# Side-chain swaps in a minibinder against ribosomal protein bL25

A surface that mixes exposed hydrophobic groups with charges of both signs poses an awkward problem: a binder must cover the greasy parts without stripping water from charges it cannot pair. Such a site was presented by the large ribosomal subunit protein bL25 (an L25 domain-containing protein) from Actinomycetes.

Target sequence, possibly a single domain of the protein: MATHKLEAAARTGFGKGAARKLRRAERVPAVIYGPGIEPVHISLPGQETFLLLREPGVTFEISIDGADAVVVAPKQVQRDPITGFLEHVDLMPVKGE

Starting design, a minibinder of 92 residues: GNISPEYRAELLRLADELAEVAKDPTLANSLRLVELLQQAADVATAAGLDPRLANAIEEVRDSVEAKRQAGKPPSKLSQRRIKVLIGVLRKQ

Predicted complex (target, then binder):
Amino acid sequence: MATHKLEAAARTGFGKGAARKLRRAERVPAVIYGPGIEPVHISLPGQETFLLLREPGVTFEISIDGADAVVVAPKQVQRDPITGFLEHVDLMPVKGE
Amino acid sequence: GNISPEYRAELLRLADELAEVAKDPTLANSLRLVELLQQAADVATAAGLDPRLANAIEEVRDSVEAKRQAGKPPSKLSQRRIKVLIGVLRKQ
Repeated sequence: MATHKLEAAARTGFGKGAARKLRRAERVPAVIYGPGIEPVHISLPGQETFLLLREPGVTFEISIDGADAVVVAPKQVQRDPITGFLEHVDLMPVKGE
Repeated sequence: GNISPEYRAELLRLADELAEVAKDPTLANSLRLVELLQQAADVATAAGLDPRLANAIEEVRDSVEAKRQAGKPPSKLSQRRIKVLIGVLRKQ
């Protein structure tokens, strides 16, 4: 129901090692994708994303590097099976506004 | 569950020490958190536990160390994750 603002950063590094480095910096790697769009690879603030993902039906208004806002919904969330820590989030644009 | 009683006792000791230090995590005690987290990762590995556990512990250790090097106490995220790890260690 509620839409929350998140400040994202565009990713400059990829792969398993880059994803671990982001998580060690307390950011969560994520990707925005959907029909007819180029995938956008970002990182999200770890604490805020973790807390907000507990809300059923949550959507995010994502600003990438202080620009371009897009409204997305979580499509898939990858978590460590032992600890539950966020590893990666798949996001899809939603139609709104 | 499948580890020797000696390793289980050590994990419980480390979990208890982590819990004590984490009650009020400050810049001053953050080096102790880093040391305890590394010891927990080492014991988890030596005990033959799933390597994802040691990896998760080391990610949190690195986050706390990065804040410490910047002259800052552990983040709220690190504090929350340490509490989760304490519970995981106690269940082994």

The binder's third and fourth helices faced the site, which included the target's basic Arg20, Arg23 and Arg24, its acidic Glu26, and a loop bearing Asp80, Ile82 and Phe85. Every structure and binding effect described here was computed, not measured. Each trial applied one or more swaps to the working design, the best binder up to that point, and was judged against it.

## Trial 1

Tyrosine in place of Leu77, on the binder's fourth helix, was predicted to be advantageous. Leucine had rested against target Glu26, Gly46 and Gln47. Tyrosine kept these contacts and also reached target Phe50, while binder Arg81 gained a salt bridge to target Glu26. The longer, aromatic side chain probably covered this patch more fully. The swap was carried forward.

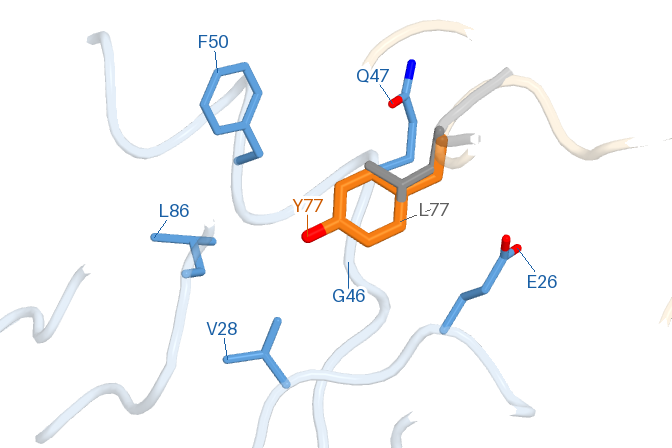
Tyrosine in place of Leu77 near target Glu26, Gly46, Gln47 and Phe50, with the old side chain gray, the new one orange and target residues blue. The close-ups each come from a single predicted structure, whose polar contacts are dashed; some don't hold up in repeat predictions, and the text doesn't count them.

## Trial 2

Leucine in place of Arg52 and tryptophan in place of Leu53, both on the third helix, were expected to hurt severely. The original residues had lain against target Pro81 and Ile82, respectively. The altered binder could not be placed reliably on the target, so no new contacts could explain the result. Lost charge and excess bulk were both plausible causes. Neither swap was kept.

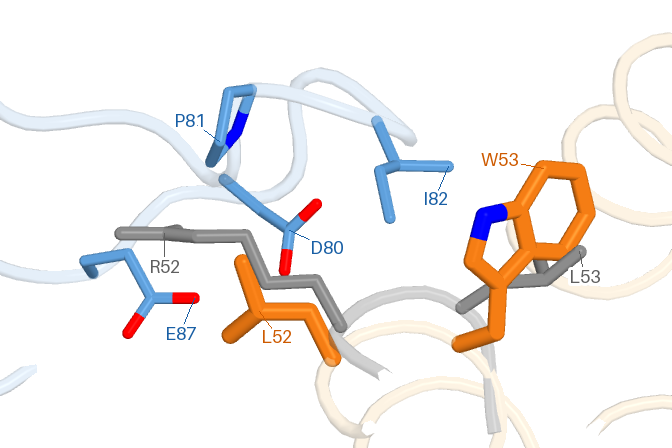
Leucine in place of Arg52 and tryptophan in place of Leu53, with target Asp80, Pro81, Ile82 and Glu87.

## Trial 3

A design with histidine in place of Asp50, in a loop, and alanine in place of Ser63, on the third helix, was superior by the score. The two positions still touched target Ile82 and Glu26, respectively, and binder Arg52 gained a salt bridge to target Asp80. Removing a nearby acid may have freed that arginine, although neither swap was tested alone. Both entered the working design.

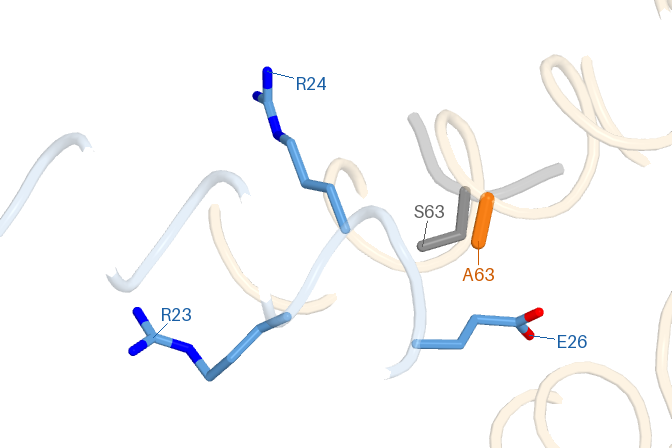
Alanine in place of Ser63, with target Arg23, Arg24 and Glu26.

## Trial 4

Serine in place of Ala63, glutamate in place of Tyr77 and threonine in place of Val84 were together predicted to be damaging. Binder Ser63 and Glu77 made hydrogen bonds to the target backbone at Arg24 and Gln47, and threonine preserved valine's contact with target Phe85. However, Glu77 gave up target Phe50 and brought negative charge near target Glu26, which lost its salt bridge to binder Arg81. These costs may have outweighed the new hydrogen bonds, and the swaps were dropped.

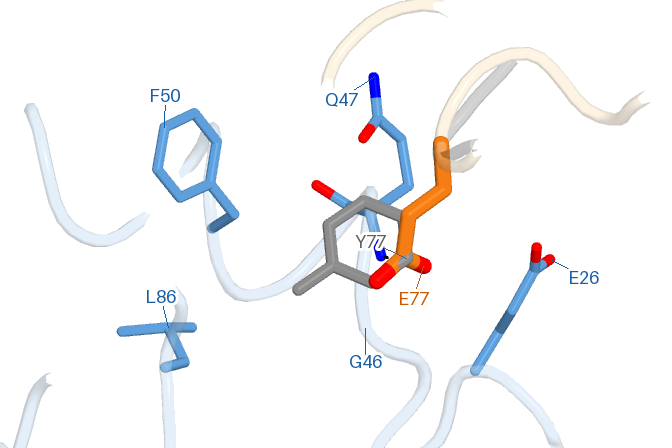
Glutamate in place of Tyr77, with target Glu26, Gly46, Gln47 and Phe50.

## Trial 5

Arginine in place of both Glu58 and Ala63, on the third helix, gave a design far inferior by the score. Position 58 lost its salt bridge to target Arg20, and position 63 moved from touching target Glu26 to lying against the like-charged target Arg24. Binder Asp62 also parted from Arg24. The target's arginine cluster probably repelled the added positive charge. The working design stayed as it was.

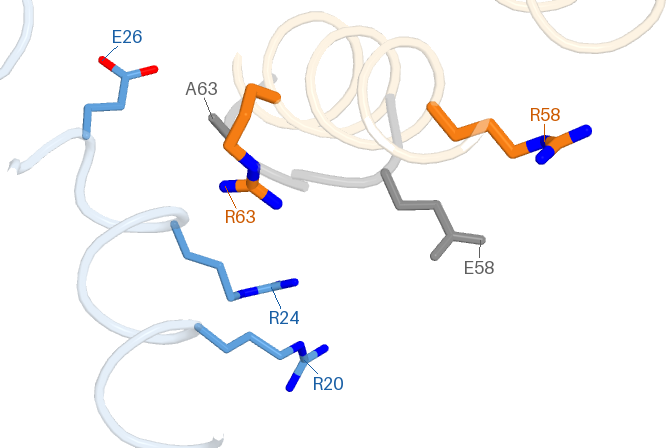
Arginine in place of Glu58 and of Ala63, with target Arg20, Arg24 and Glu26.

## Trial 6

Isoleucine in place of Thr45 was predicted to be tolerated, with essentially no change. Neither side chain at this second-helix position made lasting contact with the target, which fitted the neutral result. Threonine was retained.

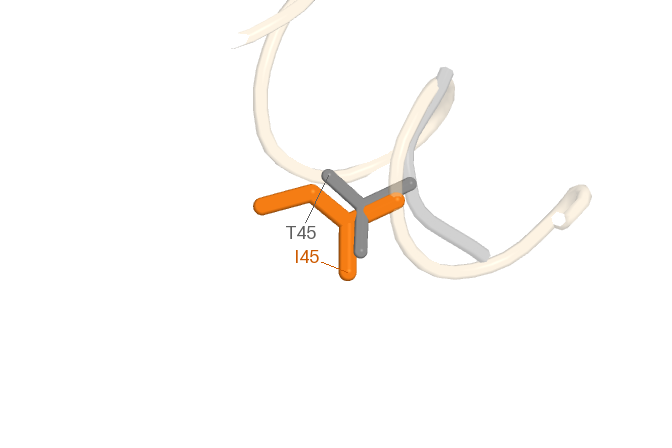
Isoleucine in place of Thr45, with no target residue near enough to be drawn.

## Trial 7

Aspartate in place of His50, tyrosine in place of Ser75 and leucine in place of Arg80 were expected to hurt greatly. Position 50 still met target Ile82, but loop position 75 traded its hydrogen bond to target Glu26 for simple packing. On the fourth helix, leucine kept arginine's contact with target Phe50, added Leu51 and removed a positive charge near target Arg54. That apparent gain may have been outweighed by the lost hydrogen bond and by binder Glu58 and Glu59 leaving target Arg20. All three swaps were discarded.

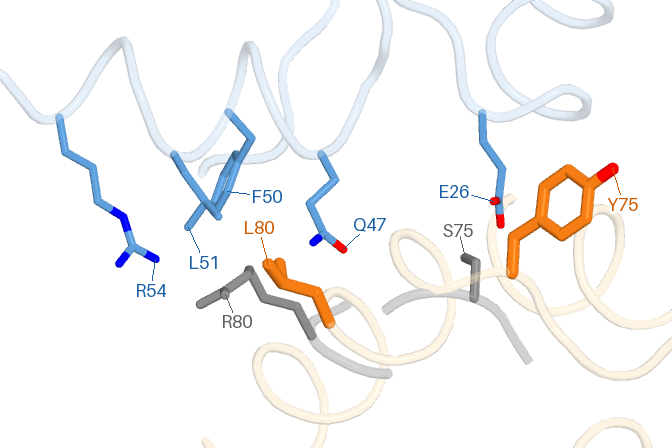
Leucine in place of Arg80 and tyrosine in place of Ser75, with target Glu26, Phe50, Leu51 and Arg54.

## Trial 8

Arginine in place of Lys76, with leucine in place of Tyr77, was predicted to be highly damaging. Either residue at position 76 only grazed target Gln47. Restoring leucine removed the contact with target Phe50 and the bridge from binder Arg81 to target Glu26, although binder Arg80 gained a hydrogen bond to target Gln47. Undoing trial 1 probably explained part of the decline, but the contacts did not account for its size. The pair was set aside.

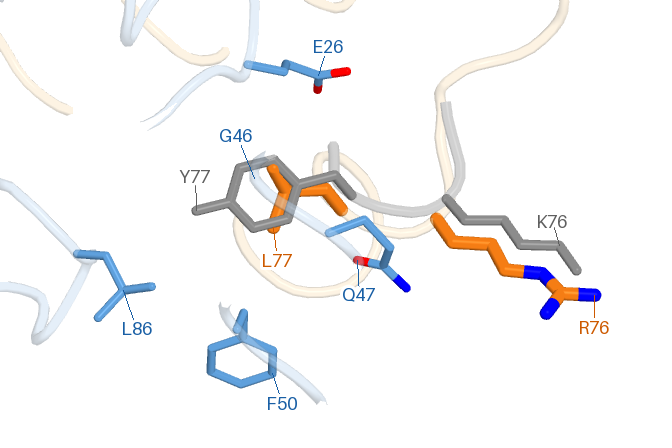
Leucine in place of Tyr77 and arginine in place of Lys76, with target Glu26, Gln47 and Phe50.

## Trial 9

Serine in place of Ala56, on the third helix, was inferior by the score. Like alanine, it touched target Phe85, and it added a hydrogen bond to target Asp80, while binder Glu59 lost contact with target Arg20. The bond may not have repaid the cost of taking a hydroxyl out of water beside an aromatic ring. Alanine stayed.

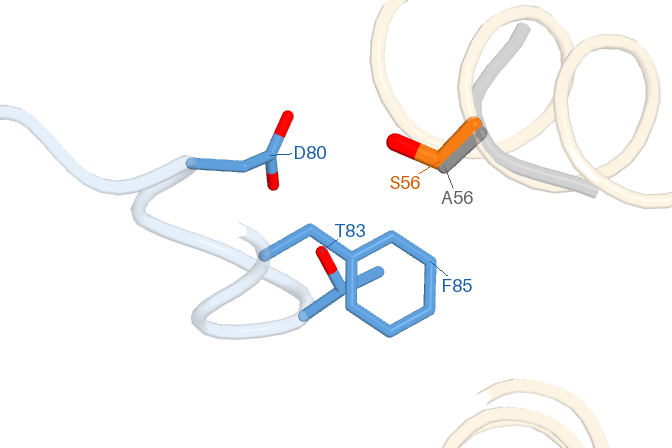
Serine in place of Ala56, with target Asp80, Thr83 and Phe85.

## Trial 10

Lysine in place of Ala41 and aspartate in place of Tyr77 were expected to hurt. Position 41, on the second helix, had no stable target contact before or after. Aspartate bonded to the backbone of target Gln47 but lost Gly46 and Phe50, and it sat close to target Glu26, whose bridge to binder Arg81 disappeared. The resemblance to trial 4 suggested that an acid suited this spot poorly. Neither swap was adopted.

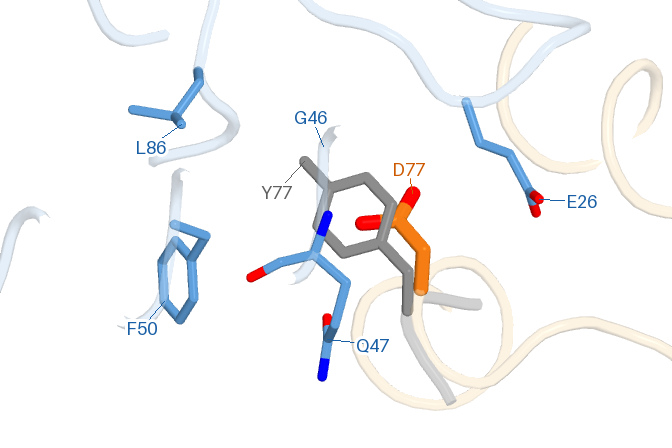
Aspartate in place of Tyr77, with target Glu26, Gly46, Gln47 and Phe50.

## Trial 11

With serine in place of Ala63, phenylalanine in place of Tyr77 and alanine in place of Arg80, the design was far inferior by the score. Serine bonded to the backbone of target Arg24, and the backbone of binder Phe77 bonded to target Gln47. Yet phenylalanine no longer met target Phe50, and alanine lost arginine's contact with the same ring. Uncovering Phe50 at both positions was a plausible cause. The swaps were rejected.

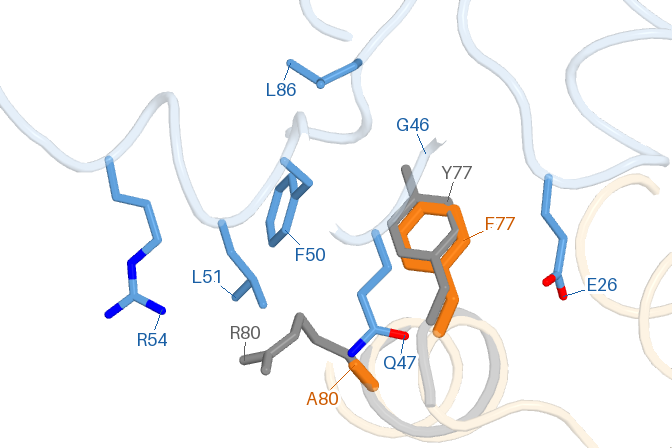
Phenylalanine in place of Tyr77 and alanine in place of Arg80, with target Glu26, Gln47, Phe50 and Arg54.

## Trial 12

Tyrosine in place of Ser78, on the fourth helix, was predicted to be severely damaging. Serine had made hydrogen bonds to target Glu26 through both backbone and side chain. Tyrosine merely leaned on Glu26 and bonded to the backbone of target Arg23. Binder Ala56 and Val60 also came away from target Phe85, and binder Glu58 from target Arg20, suggesting that the bulky ring had shifted the binder. Serine was kept.

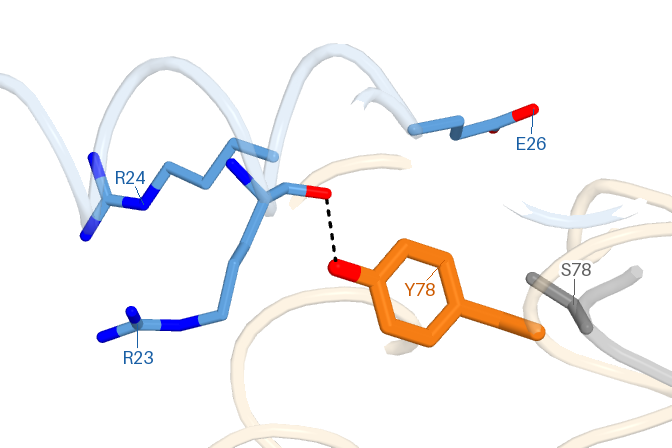
Tyrosine in place of Ser78, with target Arg23, Arg24 and Glu26.

## Trial 13

Isoleucine in place of Leu53, leucine in place of Glu58 and asparagine in place of Asp62 were expected to hurt. Position 53 held its contact with target Ile82. The other two swaps removed salt bridges to target Arg20 and Arg24, leaving leucine without a stable partner and asparagine only brushing Arg24. Looser engagement of the arginine cluster was the likeliest explanation, and none of the swaps was retained.

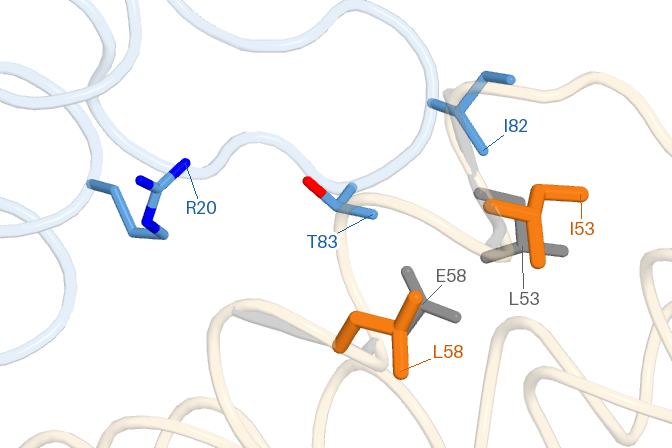
Isoleucine in place of Leu53 and leucine in place of Glu58, with target Arg20, Ile82 and Thr83.

## Trial 14

Phenylalanine in place of Tyr77 and valine in place of Ile86 left the design inferior by the score. Position 86, on the fourth helix, had no lasting target contact in either form. Phenylalanine again gained a backbone hydrogen bond to target Gln47 and lost target Phe50. Tyrosine's hydroxyl may therefore have helped to reach that residue, although an effect of valine within the binder could not be excluded. The working design was unchanged.

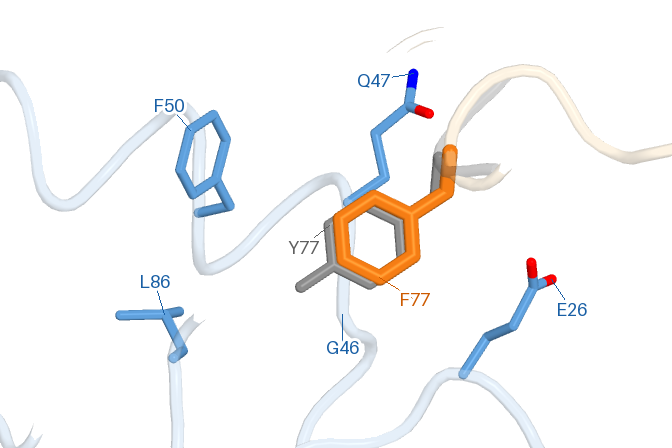
Phenylalanine in place of Tyr77, with target Glu26, Gly46, Gln47 and Phe50.

## Trial 15

Methionine in place of Ala56 was predicted to be strongly damaging. Alanine had touched only target Phe85, whereas methionine also pressed against target Asp80 and Thr83. The long nonpolar chain may have crowded the loop or shielded the carboxylate from water without offering it a hydrogen bond. The swap was dropped.

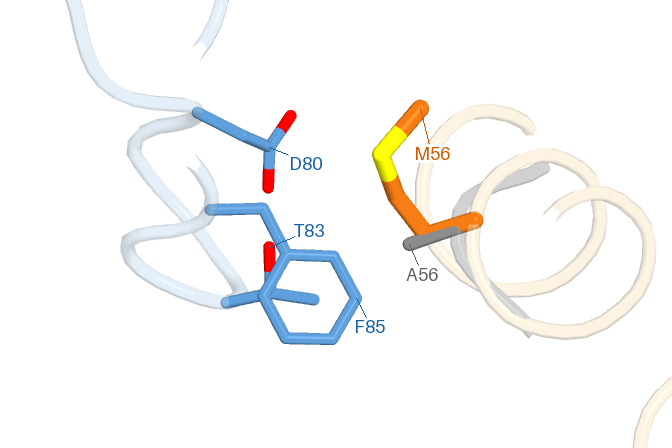
Methionine in place of Ala56, with target Asp80, Thr83 and Phe85.

## Trial 16

Tryptophan in place of Glu59 and methionine in place of Arg81 were expected to hurt badly. On the third helix, glutamate had bridged to target Arg23 and touched Arg20 and Arg24, but tryptophan only rested on Arg23. On the fourth, methionine kept arginine's contact with target Phe85 but lost the bridge to target Glu26. Binder Glu58 also lost its bridge to target Arg20. Packing apparently could not replace these charge pairs, and both swaps were discarded.

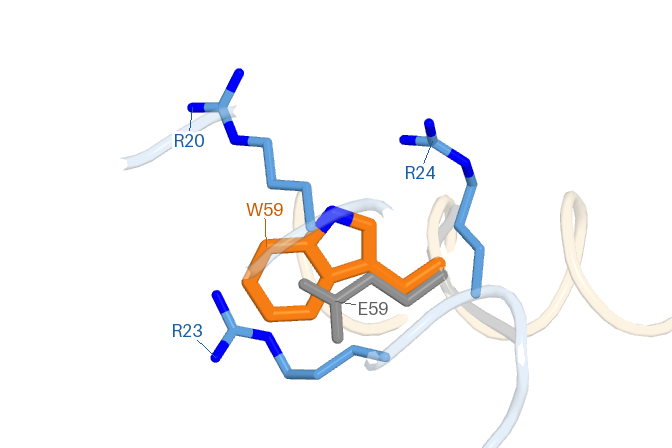
Tryptophan in place of Glu59, with target Arg20, Arg23 and Arg24.

## Trial 17

Valine in place of Ala63, glycine in place of Arg81 and alanine in place of Leu85 produced a design far inferior by the score. Binder Ala63 had touched target Glu26, binder Leu85 had touched target Phe85, and binder Arg81 had engaged both. No dependable bound arrangement emerged, so the new contacts were unknown. The smaller residues may have uncovered Phe85, and glycine may have loosened the fourth helix. None was carried forward.

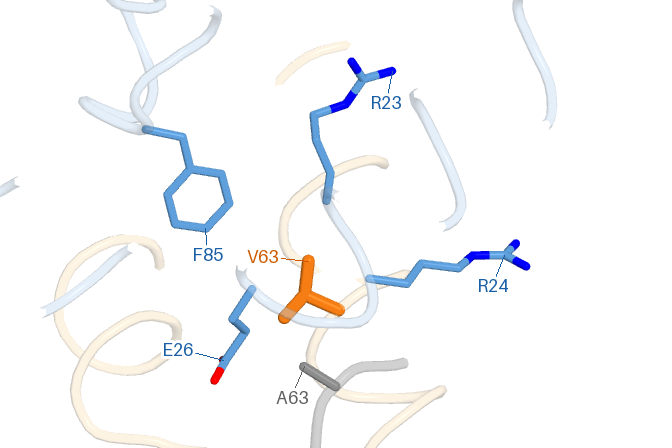
Valine in place of Ala63, with target Arg23, Arg24, Glu26 and Phe85.

## Trial 18

Asparagine in place of Ala56, tyrosine in place of Asp62 and arginine in place of Lys91 were predicted to be advantageous. Asparagine kept the contact with target Phe85, extended to Asp80 and Thr83, and made a hydrogen bond to Asp80. It thus combined what serine and methionine had each offered only in part, which may have suited this partly polar loop.

Tyrosine lay against target Arg24 without aspartate's salt bridge, but aromatic rings can pair well with arginine. Position 91, on the fourth helix, remained without a stable partner, while binder Val88 gained contact with target Thr83. No single swap could be credited, and all three were kept.

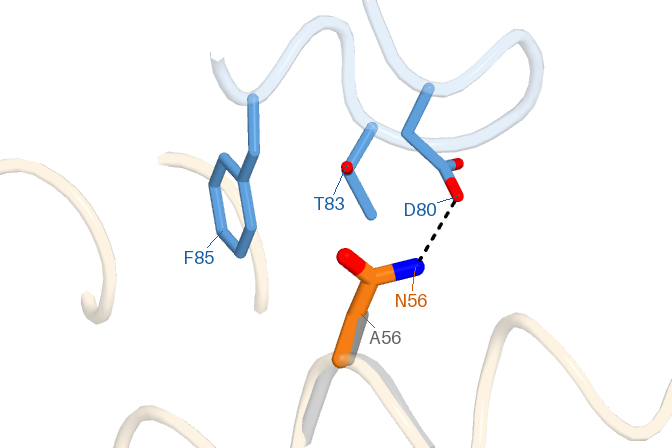
Asparagine in place of Ala56, with target Asp80, Thr83 and Phe85.

## The final design

The design from trial 18 was the best overall, far superior to the start by the score, and its interface was predicted with confidence. It carried Tyr77 from trial 1, His50 and Ala63 from trial 3, and Asn56, Tyr62 and Arg91 from trial 18.

Final sequence: GNISPEYRAELLRLADELAEVAKDPTLANSLRLVELLQQAADVATAAGLHPRLANNIEEVRYAVEAKRQAGKPPSKYSQRRIKVLIGVLRRQ

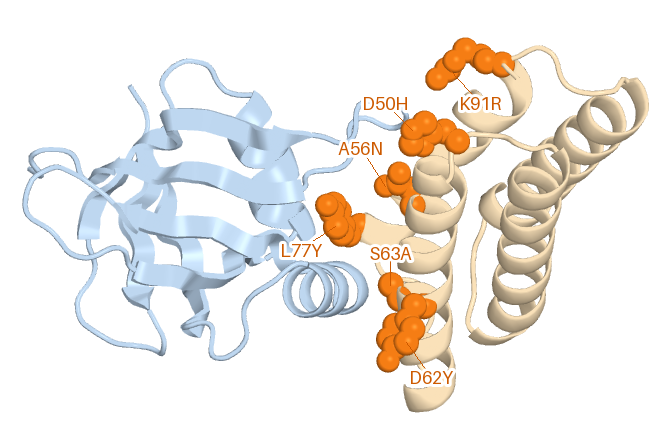
The whole final complex, with the target pale blue, the binder pale orange and side chains that differ from the start as orange spheres.

## What this target wanted from a binder

Around target Glu26, the predictions favored hydrogen-bond donors and positive charge: serines at binder positions 75 and 78 and arginine at 81. Of these, only Ser78 was tested alone. They also favored tyrosine at 77, the only residue tried there that reached target Phe50, with binder Arg80 covering the same ring.

Along the target's loop, the favored designs covered Phe85 with binder Val60, Arg81, Val84 and Leu85, met Ile82 with binder His50 and Leu53, and paired Asp80 with binder Arg52. At position 56, alanine was preferred to serine or methionine, and asparagine belonged to the best combination. Opposite the target's arginine cluster, the predictions favored acids at binder positions 58 and 59, aspartate or tyrosine at 62, and a small alanine at 63, although this evidence came from combined swaps.

The predictions argued against positive charge facing those arginines, an acid at 77, bulk at 78, and trimming the side chains that covered target Phe50 or Phe85. An added hydrogen bond or broader contact was not by itself enough to improve predicted binding.